# Fitting a helical minibinder to a DUF4440 protein

A tyrosine stood out among small alanines on one helix of the target, a DUF4440 domain-containing protein from Stappiaceae. That helix, with nearby strands and loops, formed the site for a 66-residue minibinder. All structures and binding outcomes described here were predicted by computer, and none was measured.

Target sequence: MSLKDEIAGIGVEFAAALNSKNAAGVAAHYTDDCAVMAPGAPRVDGRSGVQAYWQAAIDAGLANVALNTVEVQDFGDTASEVGTLAGSLGDTALQGKYIVLWRKTGEGWRLHRDIWNFDA

Starting binder: KKKKKKKKRLAKKLIIDAFQAYIVLAAYIANKGDDDDDDPKEKEELLEKLKKMFKAIIKEVNKLMQ

Predicted complex (target, then binder):
């Protein structure tokens, strides 16, 4: 199994947790000292803040999230992913793209730095 | 017509922007309570009020862009 396939598989689990309205499950995919950089917002640091971020997104109606891994670069204990995202906010369709820096931990690969924006 | 397509694009942009602003404020309020002696019930009531206001804004944006 390639690193790309492994990373993409975690992306599916991440999206499934998000679509199940499980913000704690989403946050568990991040490192303890992670950062999330949402469009137009200050950086959010740490799992607790990231969980609050995704809970607020779920509460606002974010749903039907699909992530598609486009490429992965292997740097050893770090990997970079470029991908596309789709989802919905009520009746409004969302499309966008992201980069994630992944870190290999003793418990597997975790999202370490996560940045995205929308194709408006 | 072209004007209708422009209004739909603008409405989508405004909805996405409002969504982003709401999420940031809601997450800040939710996370801030861990540092203060704030009443958890009051915090939950504020977050619910904010969510209702956000949804009302989205509804009005959609009406104005018709």
């Amino acid at each position: 199994m390639s690193l790309k396939d492994e990373i993409a598989g975690i992306g599916v689990e991440f999206a499934a947790a998000l679509n199940s309205k499980n913000a704690a499950g989403v946050a568990a995919h991040y490192t303890d000292d992670c950062a999330v950089m949402a469009p137009g917002a200050p950086r959010v640091d740490g799992r607790s803040g990231v969980q609050a971020y995704w809970q607020a997104a779920i509460d606002a109606g974010l749903a039907n999230v699909a992530l598609n891994t486009v490429e992965v670069q292997d740097f050893g204990d770090t990997a970079s992913e470029v991908g596309t995202l789709a989802g919905s906010l009520g009746d409004t369709a969302l499309q966008g793209k992201y980069i994630v820096l992944w870190r290999k931990t003793g418990e597997g690969w975790r999202l370490h730095r996560d940045i995205w924006n929308f194709d408006a | 017509k072209k004007k209708k397509k422009k209004k739909k694009r603008l409405a989508k942009k405004l909805i996405i922007d409002a969504f982003q602003a709401y999420i940031v404020l809601a997450a800040y309020i939710a996370n801030k309570g861990d540092d203060d002696d704030d009443d958890p019930k009051e915090k939950e009531e504020l977050l619910e009020k904010l969510k209702k206001m956000f949804k009302a804004i989205i509804k009005e944006v959609n009406k104005l862009m018709q």

The binder's first helix made most of the contacts. Its Ile23 lay against that tyrosine, target Tyr53, its Phe19 reached between the target's helix and a strand, and its Lys12, Ile15 and Ile16 met the strands. The second helix touched target Asp59 and Ala60.

In each round, a script made swaps in the best design so far, called the reference. Swapped residues always belong to the binder.

## Round 1: Ile15Thr and Gln20Tyr

Ile15 rested on target Thr92, and Gln20 on target Pro39. With Ile15Thr and Gln20Tyr, predicted binding came out weaker than for the starting design, which remained the reference. The variant could not be placed reliably on the target. Threonine may have offered too little nonpolar surface, or tyrosine may have crowded the loop.

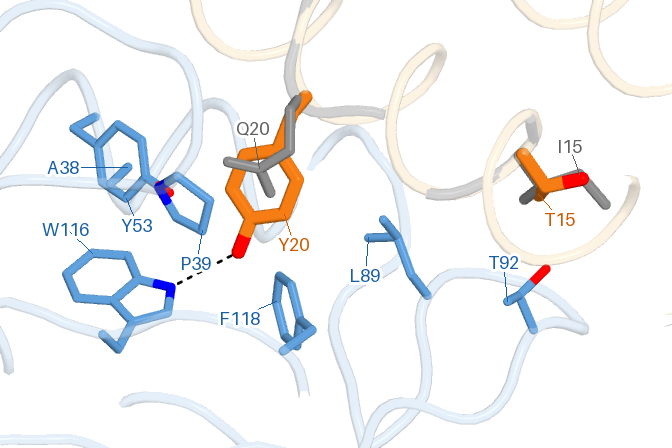
Gln20Tyr and Ile15Thr near target Pro39, Tyr53 and Thr92, with old side chains gray, new ones orange and target residues blue. Here and below, any dashes link polar atoms that lie close in one sampled model; the text counts only contacts that most of the models share.

## Round 2: Ile23Glu and Lys55Leu

Ile23 sat against target Tyr53, Ala56 and Ala57, while Lys55 grazed target Asp59. Making Ile23Glu and Lys55Leu lowered predicted binding, and both were dropped. No dependable arrangement emerged, but burying a carboxylate on this nonpolar patch would plausibly be costly.

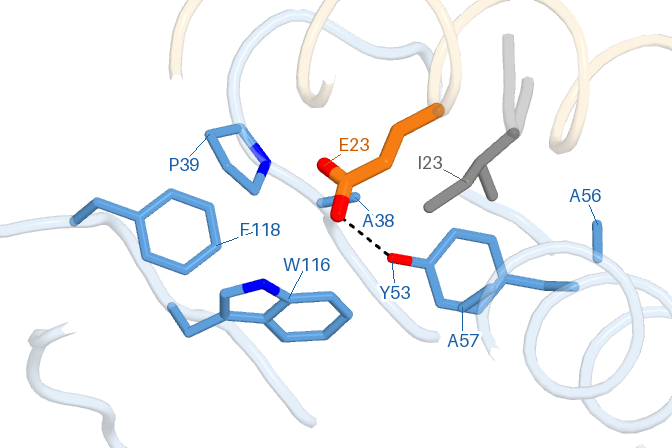
Ile23Glu beside target Tyr53, Ala56 and Ala57.

## Round 3: Ile23Arg and Lys55Glu

Ile23Arg put a positive charge where isoleucine had met target Tyr53, and Lys55Glu a negative one near target Asp59. The modelled hold was looser, so the reference stood. The binder's position was again uncertain. Either a buried arginine or repulsion between the two acids could have been responsible.

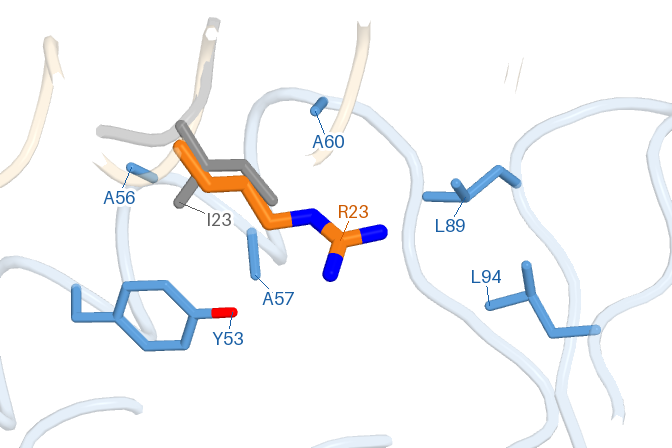
Ile23Arg with target Tyr53, Ala56, Ala57 and Ala60.

## Round 4: Asn31Asp and Phe54Ala

Asn31 brushed target Ser48, Gly49 and Ala52, and Phe54 leaned on target Ala60. Predicted binding after Asn31Asp and Phe54Ala was on par with that of the reference, and neither was kept.

Asp31 hydrogen-bonded to target Ser48 and pressed on Ala52, while binder Ala54 had no lasting partner. Nearby contacts also shifted, with binder Gln20 gaining a hydrogen bond to target Tyr53. Gains and losses may have cancelled.

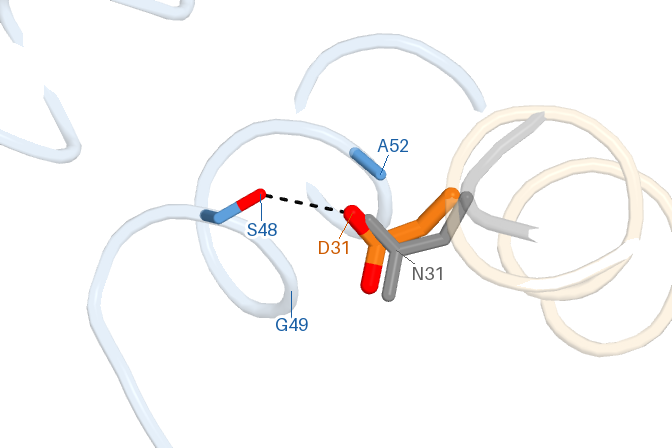
Asn31Asp beside target Ser48, Gly49 and Ala52.

## Round 5: Ala27Val and Phe54Tyr

Ala27 touched target Ala52, and Phe54 lay on target Ala60. With Ala27Val and Phe54Tyr, computed binding came out stronger, and this design became the reference.

Tyr54 kept the ring contact and added a hydrogen bond to the backbone of target Ala60. Val27 only skimmed target Ala52, Tyr53 and Ala56, and binder Ile15 picked up target Leu89. Backbone groups at the end of a helix often lack partners, so the new hydroxyl was a likely contributor, although neither swap was tested alone.

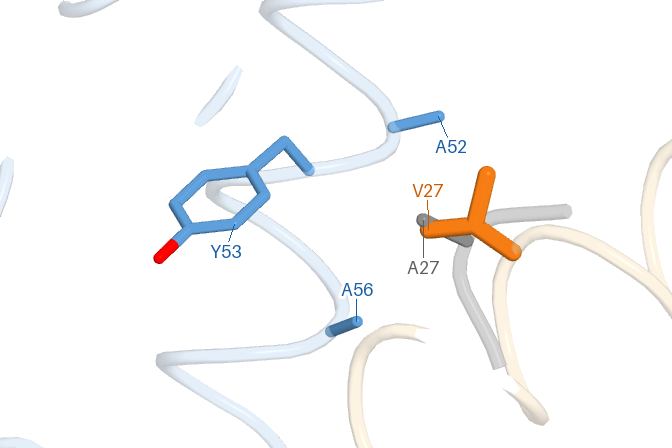
Ala27Val facing target Ala52, Tyr53 and Ala56.

## Round 6: Ile15Met, Phe19Ile and Gln20Tyr

Ile15 met target Leu89 and Thr92, Phe19 nestled among target Ala57, Ala60, Leu62 and Leu89, and Gln20 touched target Pro39. Making Ile15Met, Phe19Ile and Gln20Tyr sent predicted binding down sharply, and all were discarded. There was no trustworthy complex to inspect. Isoleucine probably could not fill the ring's space, though the other swaps may also have hurt.

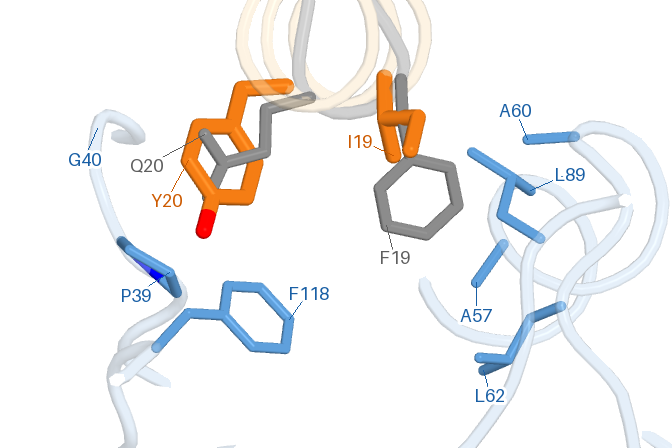
Phe19Ile and Gln20Tyr among target Pro39, Ala57, Ala60, Leu62 and Leu89.

## Round 7: Ala21Ile, Ile23Val and Asp37Gly

Ile23Val shortened the side chain on target Tyr53, Ala56 and Ala57, while Ala21Ile and Asp37Gly changed residues with no stable target contact. The predicted hold was neither tighter nor looser, and the reference stayed. Val23 reached the same partners and the other two still had none, suggesting that a smaller branched side chain sufficed at position 23.

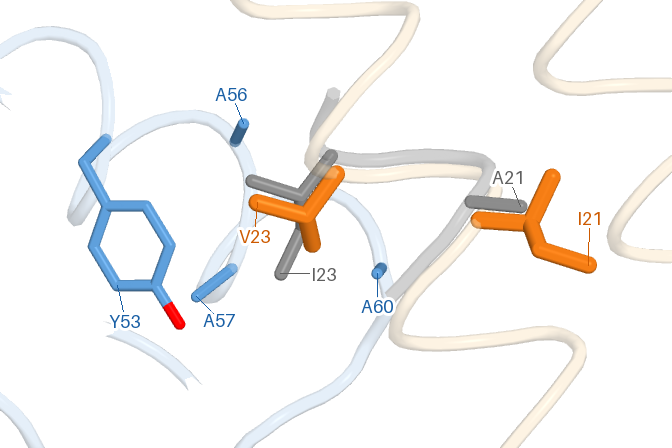
Ile23Val and Ala21Ile with target Tyr53, Ala56 and Ala57.

## Round 8: Asn31Met

In the reference, Asn31 had no persistent contact with the target. Modelled binding after Asn31Met was better, and the swap was carried forward.

Met31 lay on target Gly49, and binder Val27 settled against target Tyr53. Glycine leaves a shallow hollow on a helix surface, which the flexible, nonpolar methionine probably covered well. As the only swap, it could take the credit.

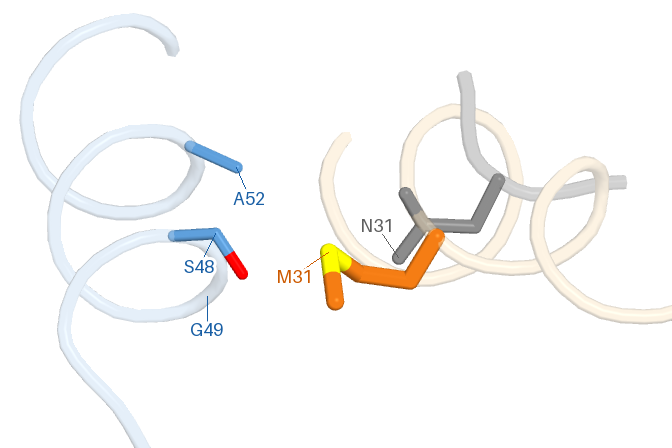
Asn31Met beside target Ser48, Gly49 and Ala52.

## Round 9: Arg9Lys, Lys51Arg and Tyr54Phe

Arg9 had no regular partner, Lys51 grazed target Asp59, and Tyr54 hydrogen-bonded to target Ala60. With Arg9Lys, Lys51Arg and Tyr54Phe, predicted binding came out weaker, and the set was dropped.

Arg51 leaned on target Asp59, and Phe54 still touched target Ala60 but could not hydrogen-bond to it. Binder Phe19 also lost target Leu62. The missing hydroxyl seemed the likeliest cause.

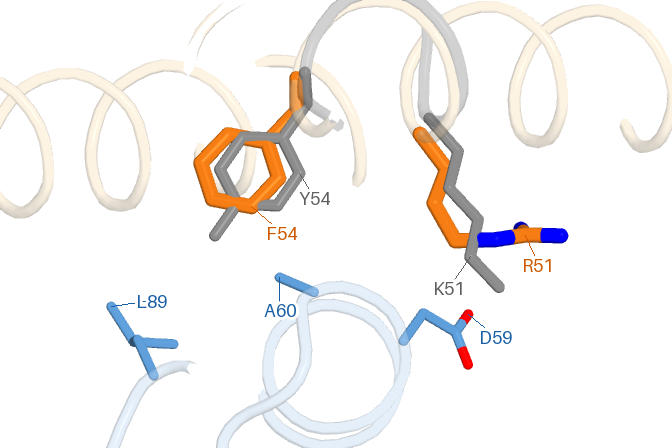
Tyr54Phe and Lys51Arg near target Asp59, Ala60 and Leu89.

## Round 10: Lys51Arg and Lys55Phe

Lys51 only just reached target Asp59, and Lys55 made no lasting contact. Making Lys51Arg and Lys55Phe raised predicted binding, and both entered the reference.

Arg51 hydrogen-bonded to the backbone of target Asp59, and Phe55 rested on target Ala60. Either may have helped secure the second helix. Lys51Arg had also been in the previous, losing set, which shows why a group's outcome cannot be assigned to each member.

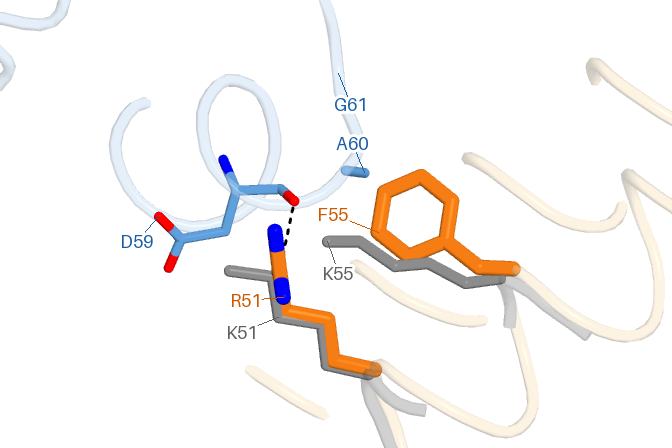
Lys55Phe and Lys51Arg around target Asp59, Ala60 and Gly61.

## Round 11: Ile23Thr and Phe55Ile

Ile23Thr altered the residue on target Tyr53, Ala56 and Ala57, and Phe55Ile removed a ring from target Ala60. The computed hold was about the same, leaving the reference in place.

Thr23 kept target Tyr53 and Ala56, Ile55 lost steady contact, and binder Phe19 slipped off target Leu62. Threonine's valine-like shape may explain the tolerance, and the ring at position 55 appeared dispensable here.

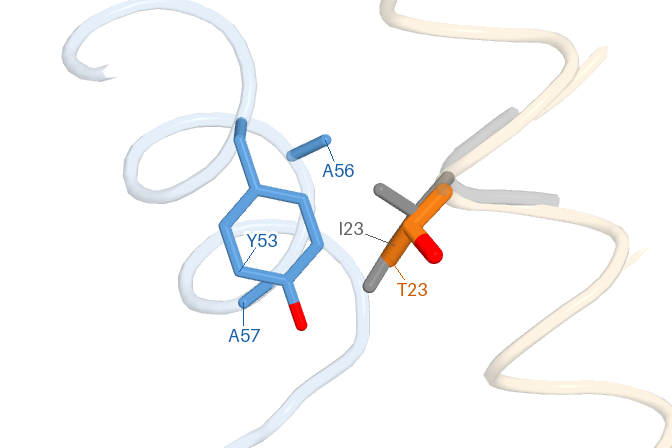
Ile23Thr against target Tyr53, Ala56 and Ala57.

## Round 12: Ile15Gln and Tyr22Leu

Ile15 sat on target Thr92, and Tyr22 covered target Ala56 and Ala60. Predicted binding after Ile15Gln and Tyr22Leu was far worse than that of the reference, and both were rejected. The binder found no convincing placement. A polar residue at 15 and a smaller one at 22 may each have weakened the packing around binder Phe19.

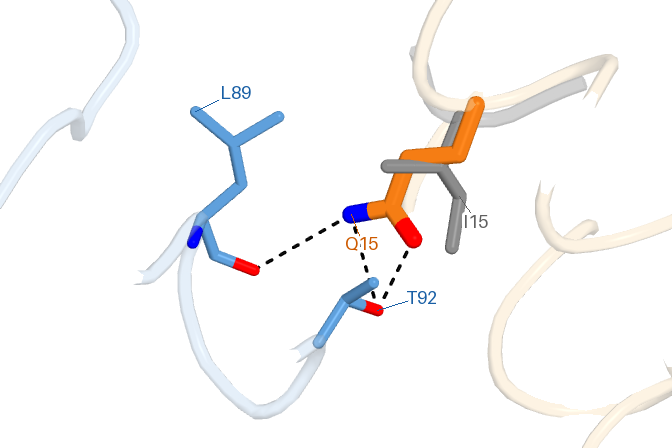
Ile15Gln near target Leu89 and Thr92.

## Round 13: Phe19Ser and Phe55Leu

Phe19 filled the space among target Ala57, Ala60, Leu62 and Leu89, and Phe55 touched target Ala60. With Phe19Ser and Phe55Leu, modelled binding came out much weaker, so neither survived.

Ser19 reached only target Leu89, Leu55 had no stable partner, and binder Tyr22 lost target Ala56. Since losing the ring at 55 had been tolerated in round 11, the emptied pocket at 19 was the more probable cause.

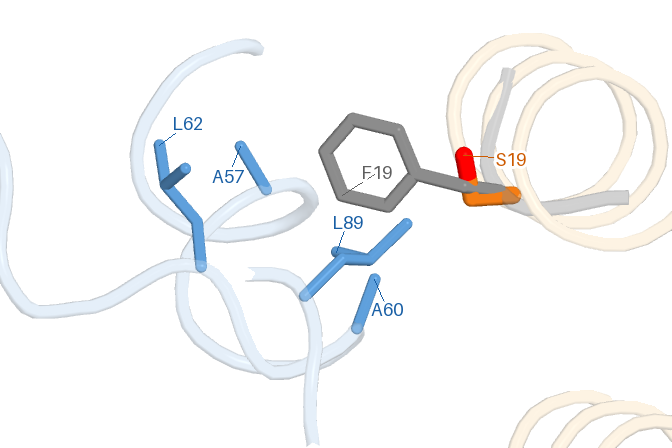
Phe19Ser among target Ala57, Ala60, Leu62 and Leu89.

## Round 14: Ile15Arg and Tyr54Phe

Ile15 lay against target Thr92, and Tyr54 bonded to the backbone of target Ala60. Making Ile15Arg and Tyr54Phe cut predicted binding steeply, and the reference held.

Arg15 hydrogen-bonded to target Thr92, while Phe54 kept its packing but lost the backbone bond. The fall exceeded that of round 9, which also included Tyr54Phe, suggesting that arginine's new bond was a poor trade for isoleucine's nonpolar contact.

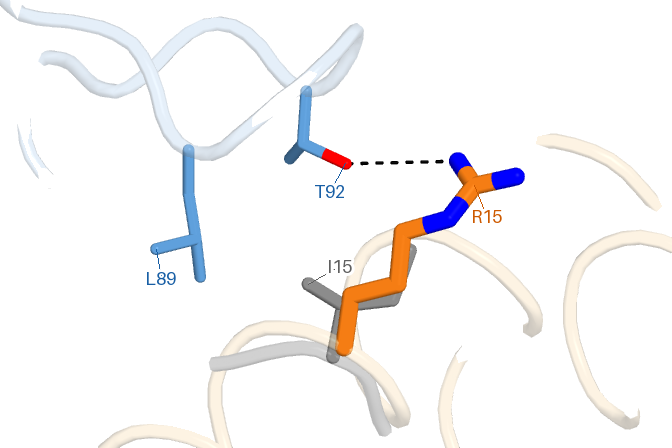
Ile15Arg beside target Leu89 and Thr92.

## Round 15: Lys6Met

Lys6Met replaced a residue early in the first helix that had no consistent target contact. The predicted hold was looser, and lysine stayed. Met6 did not engage the target either, so the contacts left this result unexplained.

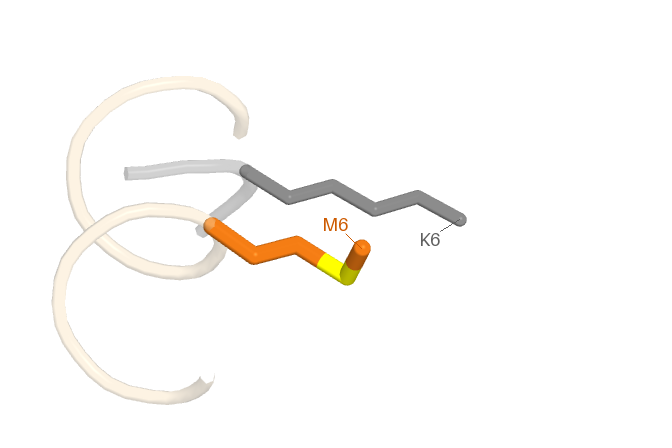
Lys6Met, with no target residue close enough to draw.

## Round 16: Ala11Arg, Ile23Val and Asn62Lys

Ala11 had no regular partner, Ile23 met target Tyr53, Ala56 and Ala57, and Asn62 brushed target Thr92. Computed binding after Ala11Arg, Ile23Val and Asn62Lys was better, and all three joined the reference.

Lys62 formed a salt bridge with target Asp91. Val23 kept target Tyr53 and Ala56, Arg11 made no lasting contact, and binder Phe19 lost target Leu62. Because Ile23Val had been part of a neutral set earlier, the charge pair was the most plausible source of the gain, though it was not isolated.

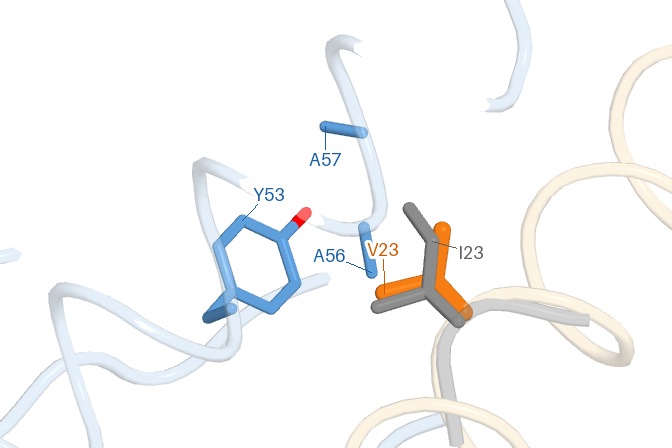
Ile23Val facing target Tyr53, Ala56 and Ala57.

## Round 17: Lys6Met, Asp39Thr and Ile57Thr

Lys6 in the first helix, Asp39 in the loop and Ile57 in the second helix all lacked stable target contacts. With Lys6Met, Asp39Thr and Ile57Thr, predicted binding came out weaker, and none was kept. The replacements gained no partners, so contacts offered no explanation, although Lys6Met had already been unfavorable alone.

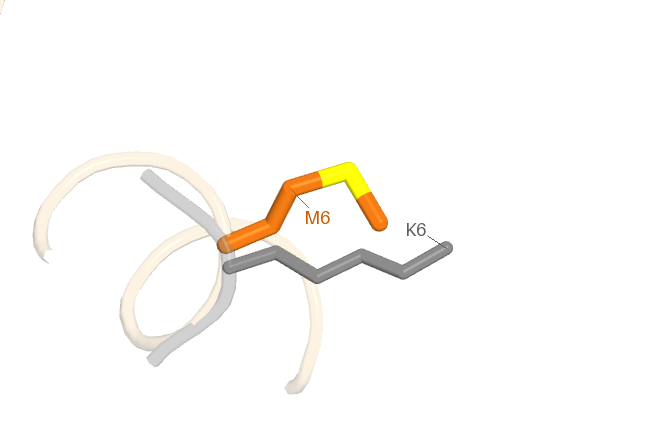
Lys6Met, shown without target residues because none lay near enough.

## The final design

The design from round 16 was the best overall, with predicted binding far stronger than at the start. It carried Ala11Arg, Ile23Val, Ala27Val, Asn31Met, Lys51Arg, Phe54Tyr, Lys55Phe and Asn62Lys. Its interface was modelled with confidence, although binder Arg51 now simply rested on target Asp59 without the earlier hydrogen bond.

Final binder: KKKKKKKKRLRKKLIIDAFQAYVVLAVYIAMKGDDDDDDPKEKEELLEKLRKMYFAIIKEVKKLMQ

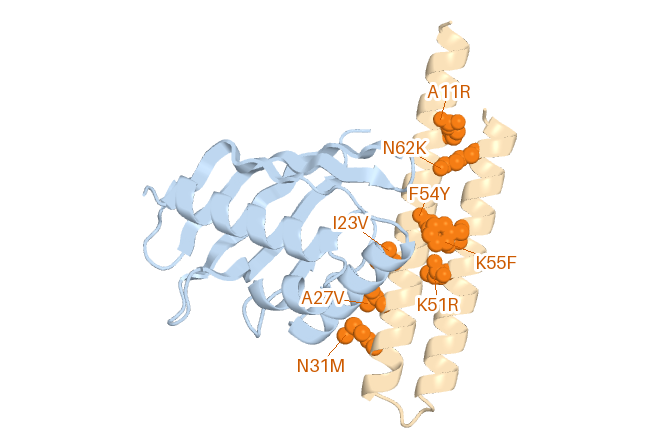
The final complex, with the target pale blue, the binder pale orange and side chains that differ from the start as orange spheres.

## What this target wants from a binder

The predictions favored a largely nonpolar face on the binder's first helix: Ile15 on target Thr92, the large Phe19 ring among target Ala57, Ala60 and Leu89, and Tyr22 over target Ala56 and Ala60. Position 23 suited a compact, uncharged, branched side chain against target Tyr53, and Val27 and Met31 extended this face to target Gly49. Binder Lys12, Ile16 and Val24 also made contacts but were never varied.

On the second helix, the favored designs offered matched polar partners, with Tyr54 bonding to the backbone of target Ala60 and Lys62 pairing with target Asp91. Arg51 and Phe55 improved predicted binding as a pair.

The predictions argued against shrinking binder Phe19 or Tyr22, making position 15 polar, charging position 23, placing tyrosine at 20 or removing the Tyr54 hydroxyl. These cautions were inferred from grouped swaps. Only Lys6Met lowered predicted binding in isolation, a reminder that residues outside the interface can matter too.